Mutations at the interface between an antibody Fv and a bacterial DUF6948 domain-containing protein

The target had the sequence: MIGKTCIIRTNSAGVFLGTVKERKGKEVLLTDARRIWYWDGAATLSQLANEGTSKPGNCKFPAPVAEVLLTEAIEIIPATEAAIASIAAVPAWKK

The starting Fv, numbered sequentially along each chain, was: VH: QVQLKESGPGILQPSQTLSLTCSFSGFYSKQAFALVSWIRQPSGKGLEWLAHIWLDDKTSYNPSLKSRLKISKDTSNNQVFLKITSVDTADTATYYCVQAEGQYWGQGTSVTVSS VL: DIVLTQSPGSLAVSLGQRATISCRASESLLKYSSNYLHWYQQKPGQPPKLLIYRASSPASGIPDRFSGSGSRTDFTLTINPVEADDVATYYCQQTKSTPWTFGAGTKLEIK

Backbone model:
């Protein structure tokens, strides 16, 4: 998992796409991390990790942060290159 | 925000090597390089995909030009490159760099191969 | 190589009317649950602009009068109503398999 770009579901802080820098227990340090606040165009995180989104305009993904420490990760799914490209092309959601 | 800008030689002679640079700006992370393609368009004609490079450096080439194409990247300088060897007049076109599956395009750079 | 056949090659439509552009693929563009077919608009002197992503999803900032439909091998771009700003060439593109390929284009004019 280290060095791979993954989708991470946390227990209570939502979902992220990021590059895994470190893992220790339930903690995951991500670089280039983008919160997946709301997604459309995929039924599940498994589909999102395999295909990305078929509806990027409906997604709400904020601008990435350089690093985030997730203190309670519950699943880590490596994303395909196609999924990473799809997600990266979603415009930054901001108010 | 992601902005792409192509640069190239403008004019070159047959048999020379065409070198193109795509420079990225206005992005927050190296995920902007997750997939970058080169596509060309001769004046008044359609679009032709040439090559792409993935975040993990996997590459694919249009087989009609494969032996002449080389795509590479320098993520520390936010650049993607394309080389086309042994050019001829059929390589005269506007060349675009494109991010992802066409979400962001550069403005293009015109290349003329003249004898 | 997957061949994309666009029809018609050119189309003249009155303002306020409906324009329909077809793209037919030589093999299915369905992978998983997505059709890897995209539509672009290109005006002279400009790069192509993505209109419709994966057959039916409008790109960011695209007006509702642009819509895409179809699946597998048969796809349609619909512009309704046509406005003066829509004079352009329209291309379909597939990204299911390399080499990625484009249709030959459809020129839309106002009559």
């Amino acid at each position: 998992m280290i060095g791979k770009t993954c989708i991470i579901r946390t227990n209570s802080a939502g979902v992220f796409l990021g590059t895994v820098k470190e893992r220790k227990g339930k903690e995951v340090l991500l670089t280039d991390a983008r919160r997946i606040w709301y997604w459309d165009g995929a039924a599940t995180l498994s589909q999102l990790a395999n295909e990305g989104t078929s509806k990027p305009g409906n997604c709400k993904f904020p601008a990435p942060v350089a690093e985030v420490l997730l203190t309670e990760a519950i699943e880590i799914i490596p994303a395909t290159e196609a999924a990473i490209a799809s997600i990266a092309a979603v415009p930054a959601w901001k108010k | 925000q992601v902005q792409l800008k192509e640069s190239g030689p403008g004019i070159l002679q047959p048999s020379q090597t065409l070198s193109l640079t795509c420079s990225f700006s206005g992005f927050y992370s190296k995920q902007a390089f997750a997939l970058v393609s080169w596509i060309r368009q001769p004046s008044g004609k359609g679009l032709e995909w040439l090559a792409h490079i993935w975040l993990d450096d996997k590459t694919s080439y249009n087989p009609s030009l494969k032996s002449r194409l080389k795509i590479s990247k320098d993520t520390s300088n936010n650049q993607v490159f394309l080389k086309i060897t042994s050019v001829d007049t059929a390589d005269t076109a506007t060349y675009y760099c494109v991010q992802a599956e066409g979400q962001y395009w550069g403005q293009g750079t015109s290349v003329t191969v003249s004898s | 190589d997957i061949v994309l056949t666009q029809s018609p090659g050119s189309l003249a439509v009155s303002l306020g009317q409906r324009a329909t552009i077809s793209c037919r693929a030589s093999e299915s563009l369905l992978k998983y649950s997505s059709n890897y077919l995209h539509w672009y608009q290109q005006k002279p002197g400009q790069p192509p602009k993505l209109l419709i992503y994966r057959a039916s999803s409008p790109a960011s900032g695209i007006p509702d009068r642009f819509s895409g439909s179809g699946s597998r091998t048969d796809f349609t771009l619909t512009i309704n109503p046509v406005e003066a700003d829509d004079v352009a060439t329209y291309y379909c593109q597939q990204t299911k398999s390399t080499p990625w390929t484009f249709g030959a284009g459809t020129k839309l004019e106002i009559k």

The site spanned a polar stretch of the target from Q47 to G57, an alanine-rich helix from E81 to A89, and neighbouring strands and loops bearing T5, D32 and P64. At the outset VL faced the polar stretch, hydrogen bonding to Q47, E51 and S54, while VH lay across the helix and reached D32 and P64. All structures and changes in binding reported here were computed, not measured. Each design was compared with the baseline, the best design up to that point.

The first design, VH S29H/Q103V, was predicted to be a worse binder and was set aside. S29 had rested against target D32 and P64, and Q103 against A89. The variant could not be placed reliably on the target, so neither its contacts nor the share of each mutation could be established.

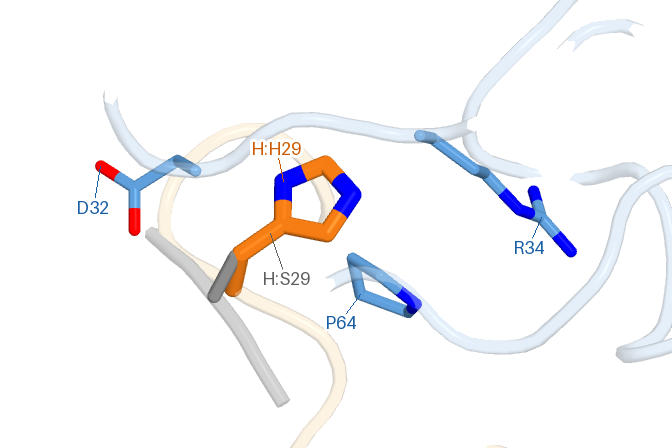
VH S29H near target D32, R34 and P64, with the old side chain in gray, the new in orange and target residues in blue. The close-ups each come from a single predicted structure, whose polar contacts are dashed; the text counts only contacts that most of the models share.

With VH Q103F, the Fv was expected to bind about as avidly as before, and the baseline stood. Phenylalanine kept the CDR-H3 contact with target A89 and extended to P56. Aromatic rings often sit well against proline, but the added contact brought no evident benefit.

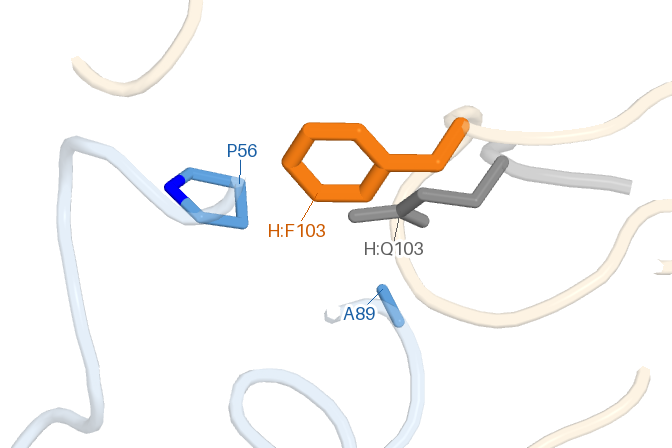
VH Q103F with target P56 and A89.

Were VL Y53N adopted, the target would be held about equally tightly, according to the prediction, and tyrosine was retained. This framework residue had lain against target S54 and P56, whereas the shorter asparagine made no consistent contact. The ring apparently contributed little.

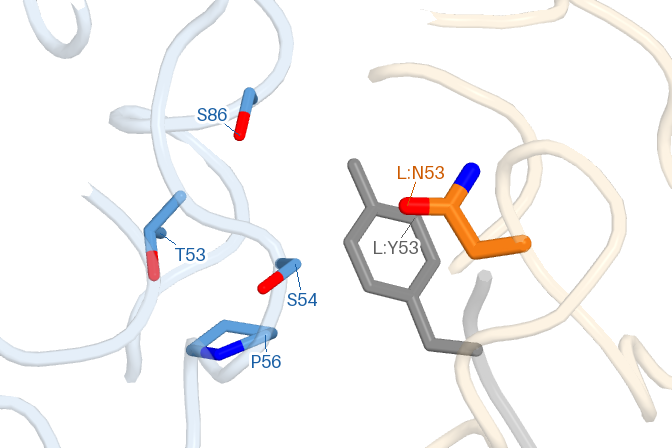
VL Y53N with target T53, S54, P56 and S86.

It seemed from the model that VH F33L/A100G bound more strongly, and it became the baseline. Neither residue at position 33 engaged the target consistently, and glycine gave up the faint contact of A100 with target A85 and A89. Elsewhere, VH L55 gained a backbone hydrogen bond to E81, while VL S34 lost its bond to E51. The benefit may have come indirectly through loop conformation, and could not be assigned to either mutation.

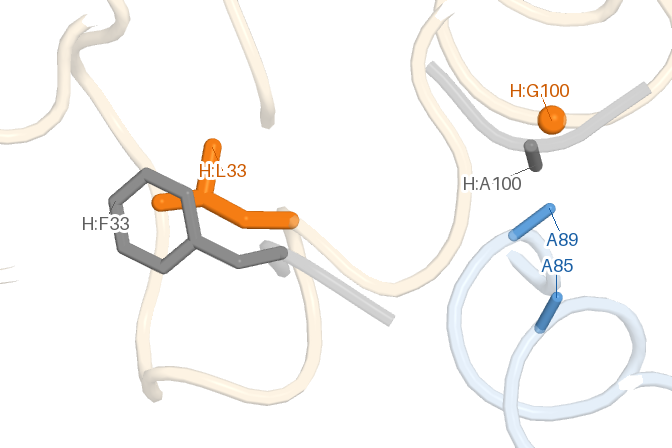
VH F33L/A100G with target A85 and A89.

When VH Y104E was assessed, its predicted binding fell below the baseline, and it was dropped. The CDR-H3 tyrosine had covered target A89, which glutamate failed to engage. A salt bridge appeared between VH K58 and target E81, but VH L55 and D56 lost contacts there. A carboxylate was probably a poor substitute for a ring beside a nonpolar alanine.

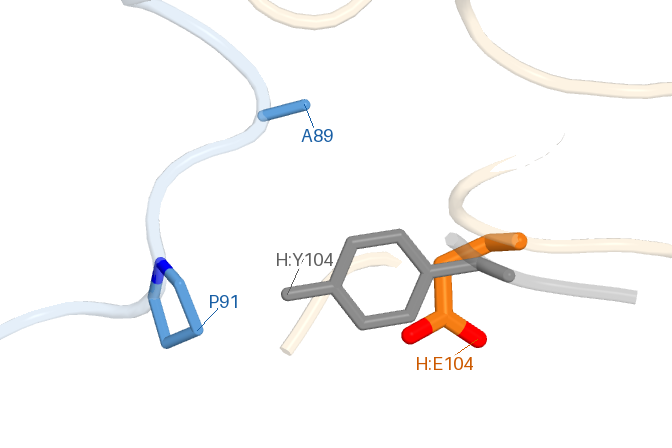
VH Y104E with target A89 and P91.

Against the target, VH D56H with VL S57L performed far worse in prediction and was discarded. D56 had placed a like charge near target E81, but also touched it and formed a backbone hydrogen bond; histidine merely grazed G3. Leucine stayed beside S54 without the serine's bond to its backbone. Any relief of repulsion was apparently outweighed, though the two effects were not separated.

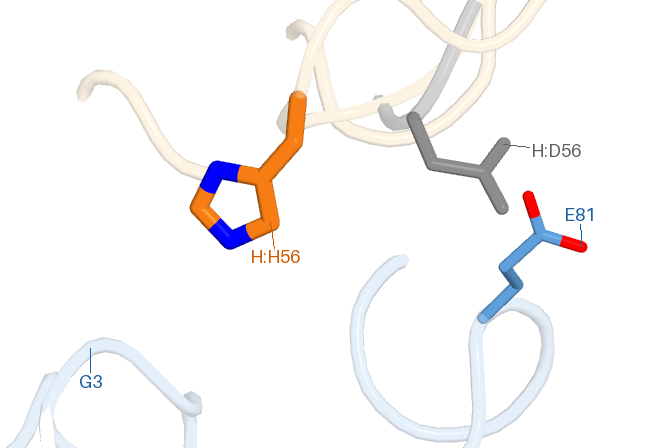
VH D56H with target G3 and E81.

The pairing of VH Y28V with VL R54D was rejected as a far worse predicted binder. Y28 had lain against target A63 and P64, while R54 bonded to the backbone of E51 and touched S54. No trustworthy pose emerged. Bringing an acid close to E51 was a plausible cause, but so was removing the ring.

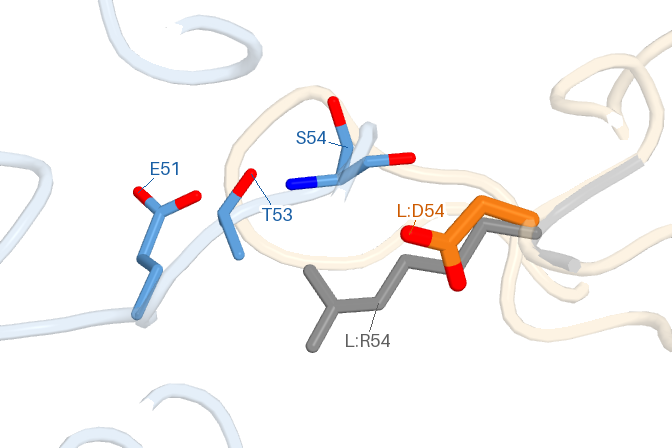
VL R54D, laid onto the earlier design's pose, with target E51, T53 and S54.

With VH Q31L, the Fv was expected to bind more avidly, and the mutation joined the baseline. The CDR-H1 glutamine had hydrogen bonded to the backbone of target D32. Leucine instead brushed T5, L17, D32, I84 and A88, and new contacts formed from VH K30 to D32 and from VH L55 to I84. This largely nonpolar patch seemed to suit a hydrocarbon side chain better than an amide.

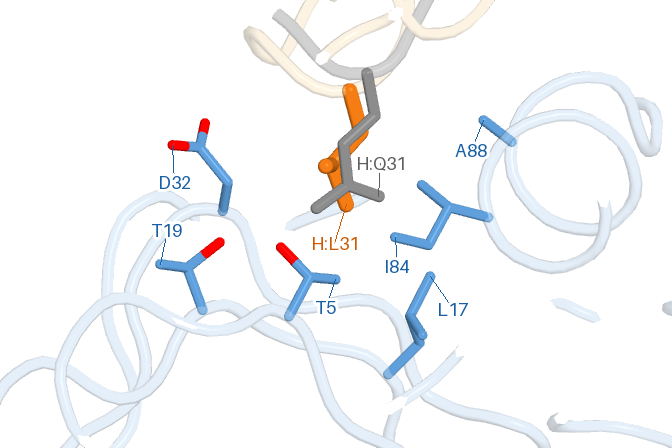
VH Q31L with target T5, L17, T19, D32, I84 and A88.

Adopting VL S33L would, by the calculation, leave the target more weakly held, so serine stayed. Its hydroxyl in CDR-L1 had hydrogen bonded to target Q47. Leucine still touched Q47 but could not make that bond, suggesting that polar pairing mattered more here than bulk.

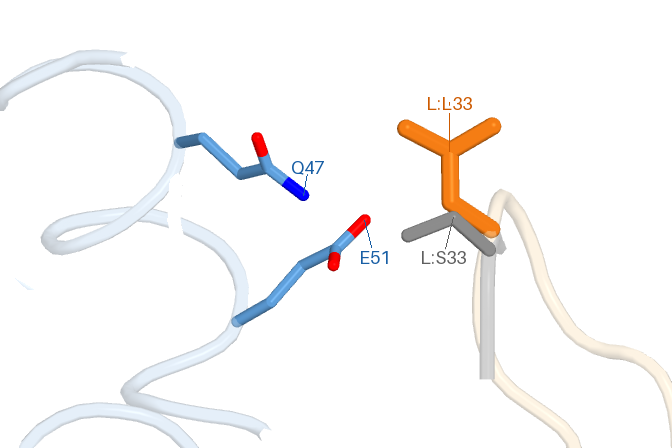
VL S33L with target Q47 and E51.

The VH L35N variant appeared in the model to bind far less strongly and was abandoned. Leucine had met A85 on the target helix, and with asparagine no dependable pose was found. An amide may have been unsuited to this nonpolar face, or may have unsettled CDR-H1 itself.

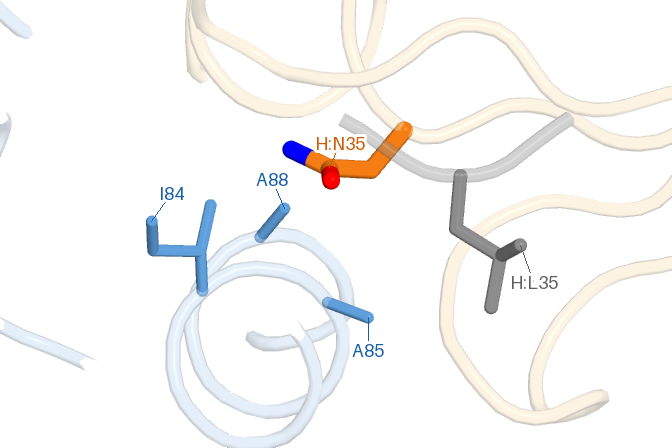
VH L35N with target I84, A85 and A88.

On assessment, VH W54L was predicted to bind more strongly and became the baseline. The CDR-H2 tryptophan had spanned target E81, A82 and A85, whereas leucine touched only E81. The pose shifted: VH Y28 gained contact with P64 and A92, and VH L31 with T5, while VH S29 and K30 left D32 and VH L35 left A85. Removing the bulky indole may have let the Fv settle more favourably.

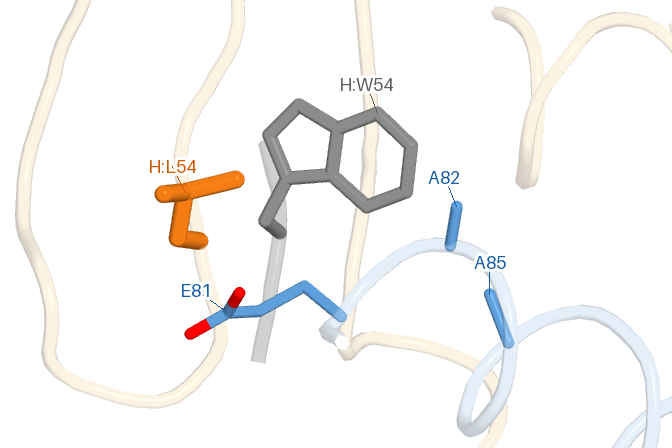
VH W54L with target E81, A82 and A85.

VL S34K/S60F performed far worse than the baseline in prediction and was not kept. S34 had by now regained its hold on target E51, hydrogen bonding through both side chain and backbone. Lysine only touched E51, forming no salt bridge despite its charge. Phenylalanine pressed against P56 and G57, which S60 had only skimmed. VL Y32 and S33 also lost contacts, pointing to a disturbed CDR-L1, although either mutation could have contributed.

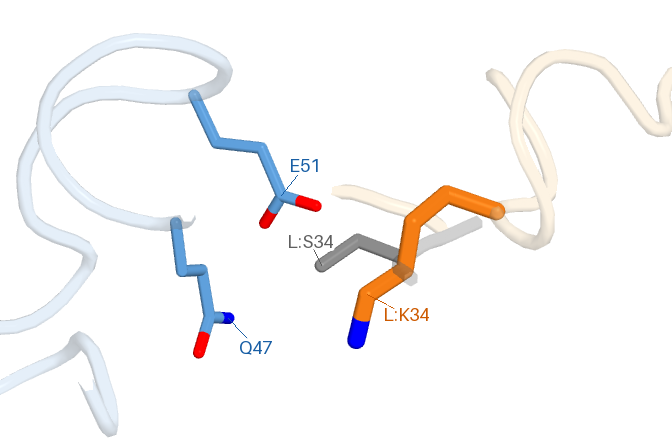
VL S34K with target Q47 and E51.

VH L31F was a worse predicted binder, and leucine remained. Phenylalanine kept the contacts with target T5, D32 and I84 and added L17 and G18, while VH E101 lost A82. The contacts did not clearly explain the decline, but the ring may have been too large for the patch.

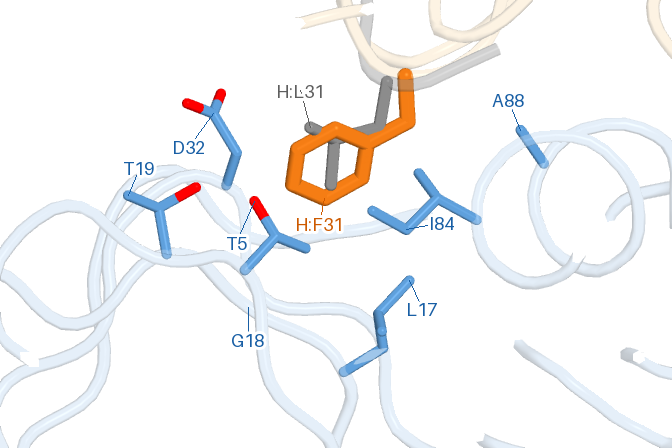
VH L31F with target T5, L17, G18, T19, D32, I84 and A88.

With VL S33T/S34L, the Fv was expected to bind far less avidly, and the baseline was unchanged. S33 had bonded to target Q47 and E51, and S34 to E51. Threonine, despite its hydroxyl, made no lasting contact, and leucine only leaned on E51. Losing these bonds probably drove the decline, though the roles of the two mutations were unresolved.

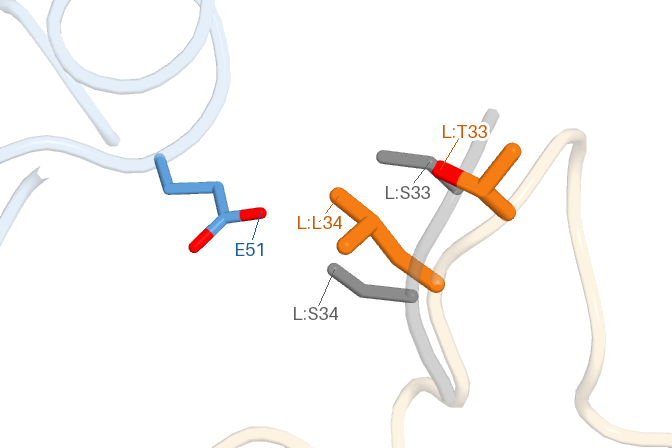
VL S33T/S34L with target E51, the old binder laid onto the new pose.

Were VL S57F adopted, the modelled hold on the target would be about as tight, so serine was left in place. Phenylalanine traded the CDR-L2 hydrogen bond to target S54 for contact with S54 and K55, and VH Y104 lost its bond to the A89 backbone. These bonds seemed replaceable.

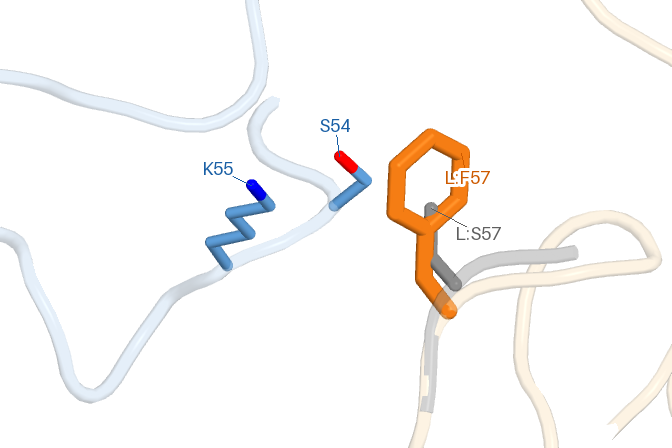
VL S57F with target S54 and K55.

It seemed from the prediction that VL S34P/S57N bound far less strongly, and it was set aside. Proline, lacking both a hydroxyl and a backbone NH, touched target E51 without bonding to it, and asparagine did likewise at S54. VL Y32 came away from N50 and E51. Since position 57 had tolerated phenylalanine, proline was the likelier cause, though it was not tested alone.

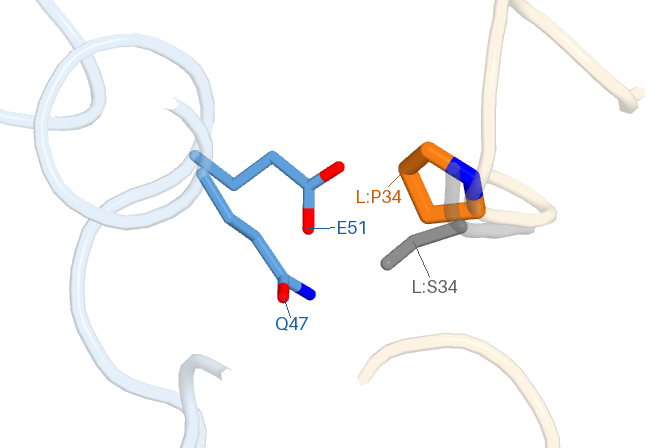
VL S34P with target Q47 and E51.

When VH E101P was assessed, predicted binding was far weaker, and it was rejected. Glutamate had lain against target A82, whereas proline met S86. VH Y104 lost its bond to A89, and VL Y32 again left N50 and E51. Proline may have constrained CDR-H3 in a way that displaced both chains.

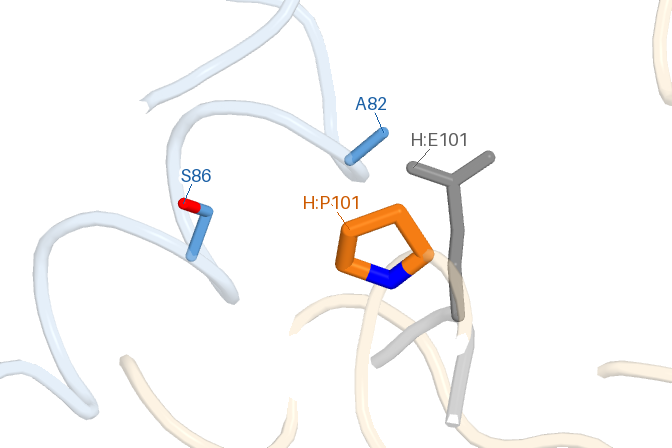
VH E101P with target A82 and S86.

Against the target, VH E101D was predicted to perform on par with the baseline, which was retained. The shorter acid lost steady contact with target A82, and the bond from VH Y104 to A89 again disappeared, while VL Y36 gained one to E51. Those losses alone were therefore unlikely to explain the proline result.

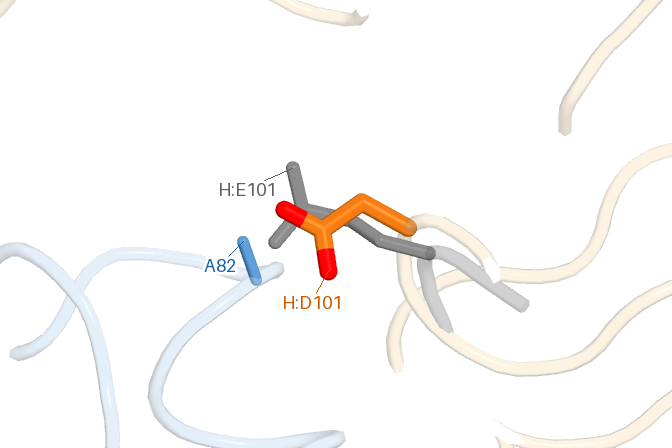
VH E101D with target A82.

The best design overall carried VH Q31L/F33L/W54L/A100G with VL unchanged. It had a confidently modelled interface and was predicted to bind far better than the starting Fv.

Its sequence was: VH: QVQLKESGPGILQPSQTLSLTCSFSGFYSKLALALVSWIRQPSGKGLEWLAHILLDDKTSYNPSLKSRLKISKDTSNNQVFLKITSVDTADTATYYCVQGEGQYWGQGTSVTVSS VL: DIVLTQSPGSLAVSLGQRATISCRASESLLKYSSNYLHWYQQKPGQPPKLLIYRASSPASGIPDRFSGSGSRTDFTLTINPVEADDVATYYCQQTKSTPWTFGAGTKLEIK

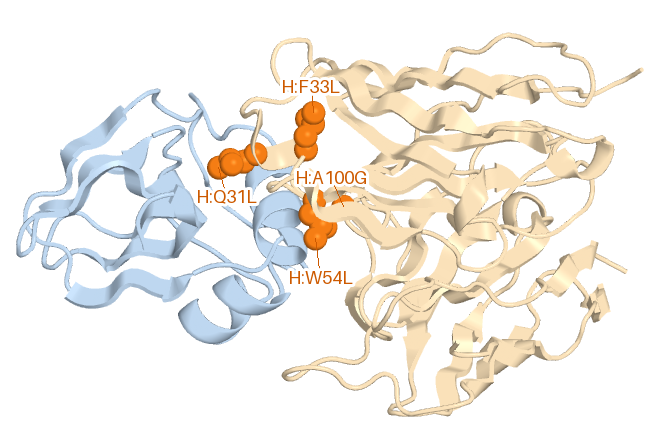
The final complex, with the target in pale blue, the Fv in pale orange and side chains that differ from the start as orange spheres.

Taken together, the predictions favoured nonpolar side chains of suitable size on VH: leucine at 31 against target T5 and I84, leucine at 35 beside the helix, leucine rather than tryptophan at 54, and tyrosine at 104 over A89. On VL they favoured small hydrogen-bonding serines at 33 and 34, facing target Q47 and E51. VL R54, which ended in a salt bridge with E51, and VH Y28, against P64, P91 and A92, appeared worth keeping, though they were only changed together. VH 103, VL 53 and VL 57 each tolerated a substitution, and VH 101 accepted either acid. The predictions argued against larger residues or proline in place of the CDR-L1 serines, proline at VH 101, asparagine at VH 35, glutamate at VH 104, and phenylalanine at VH 31, where more contact did not mean a better fit.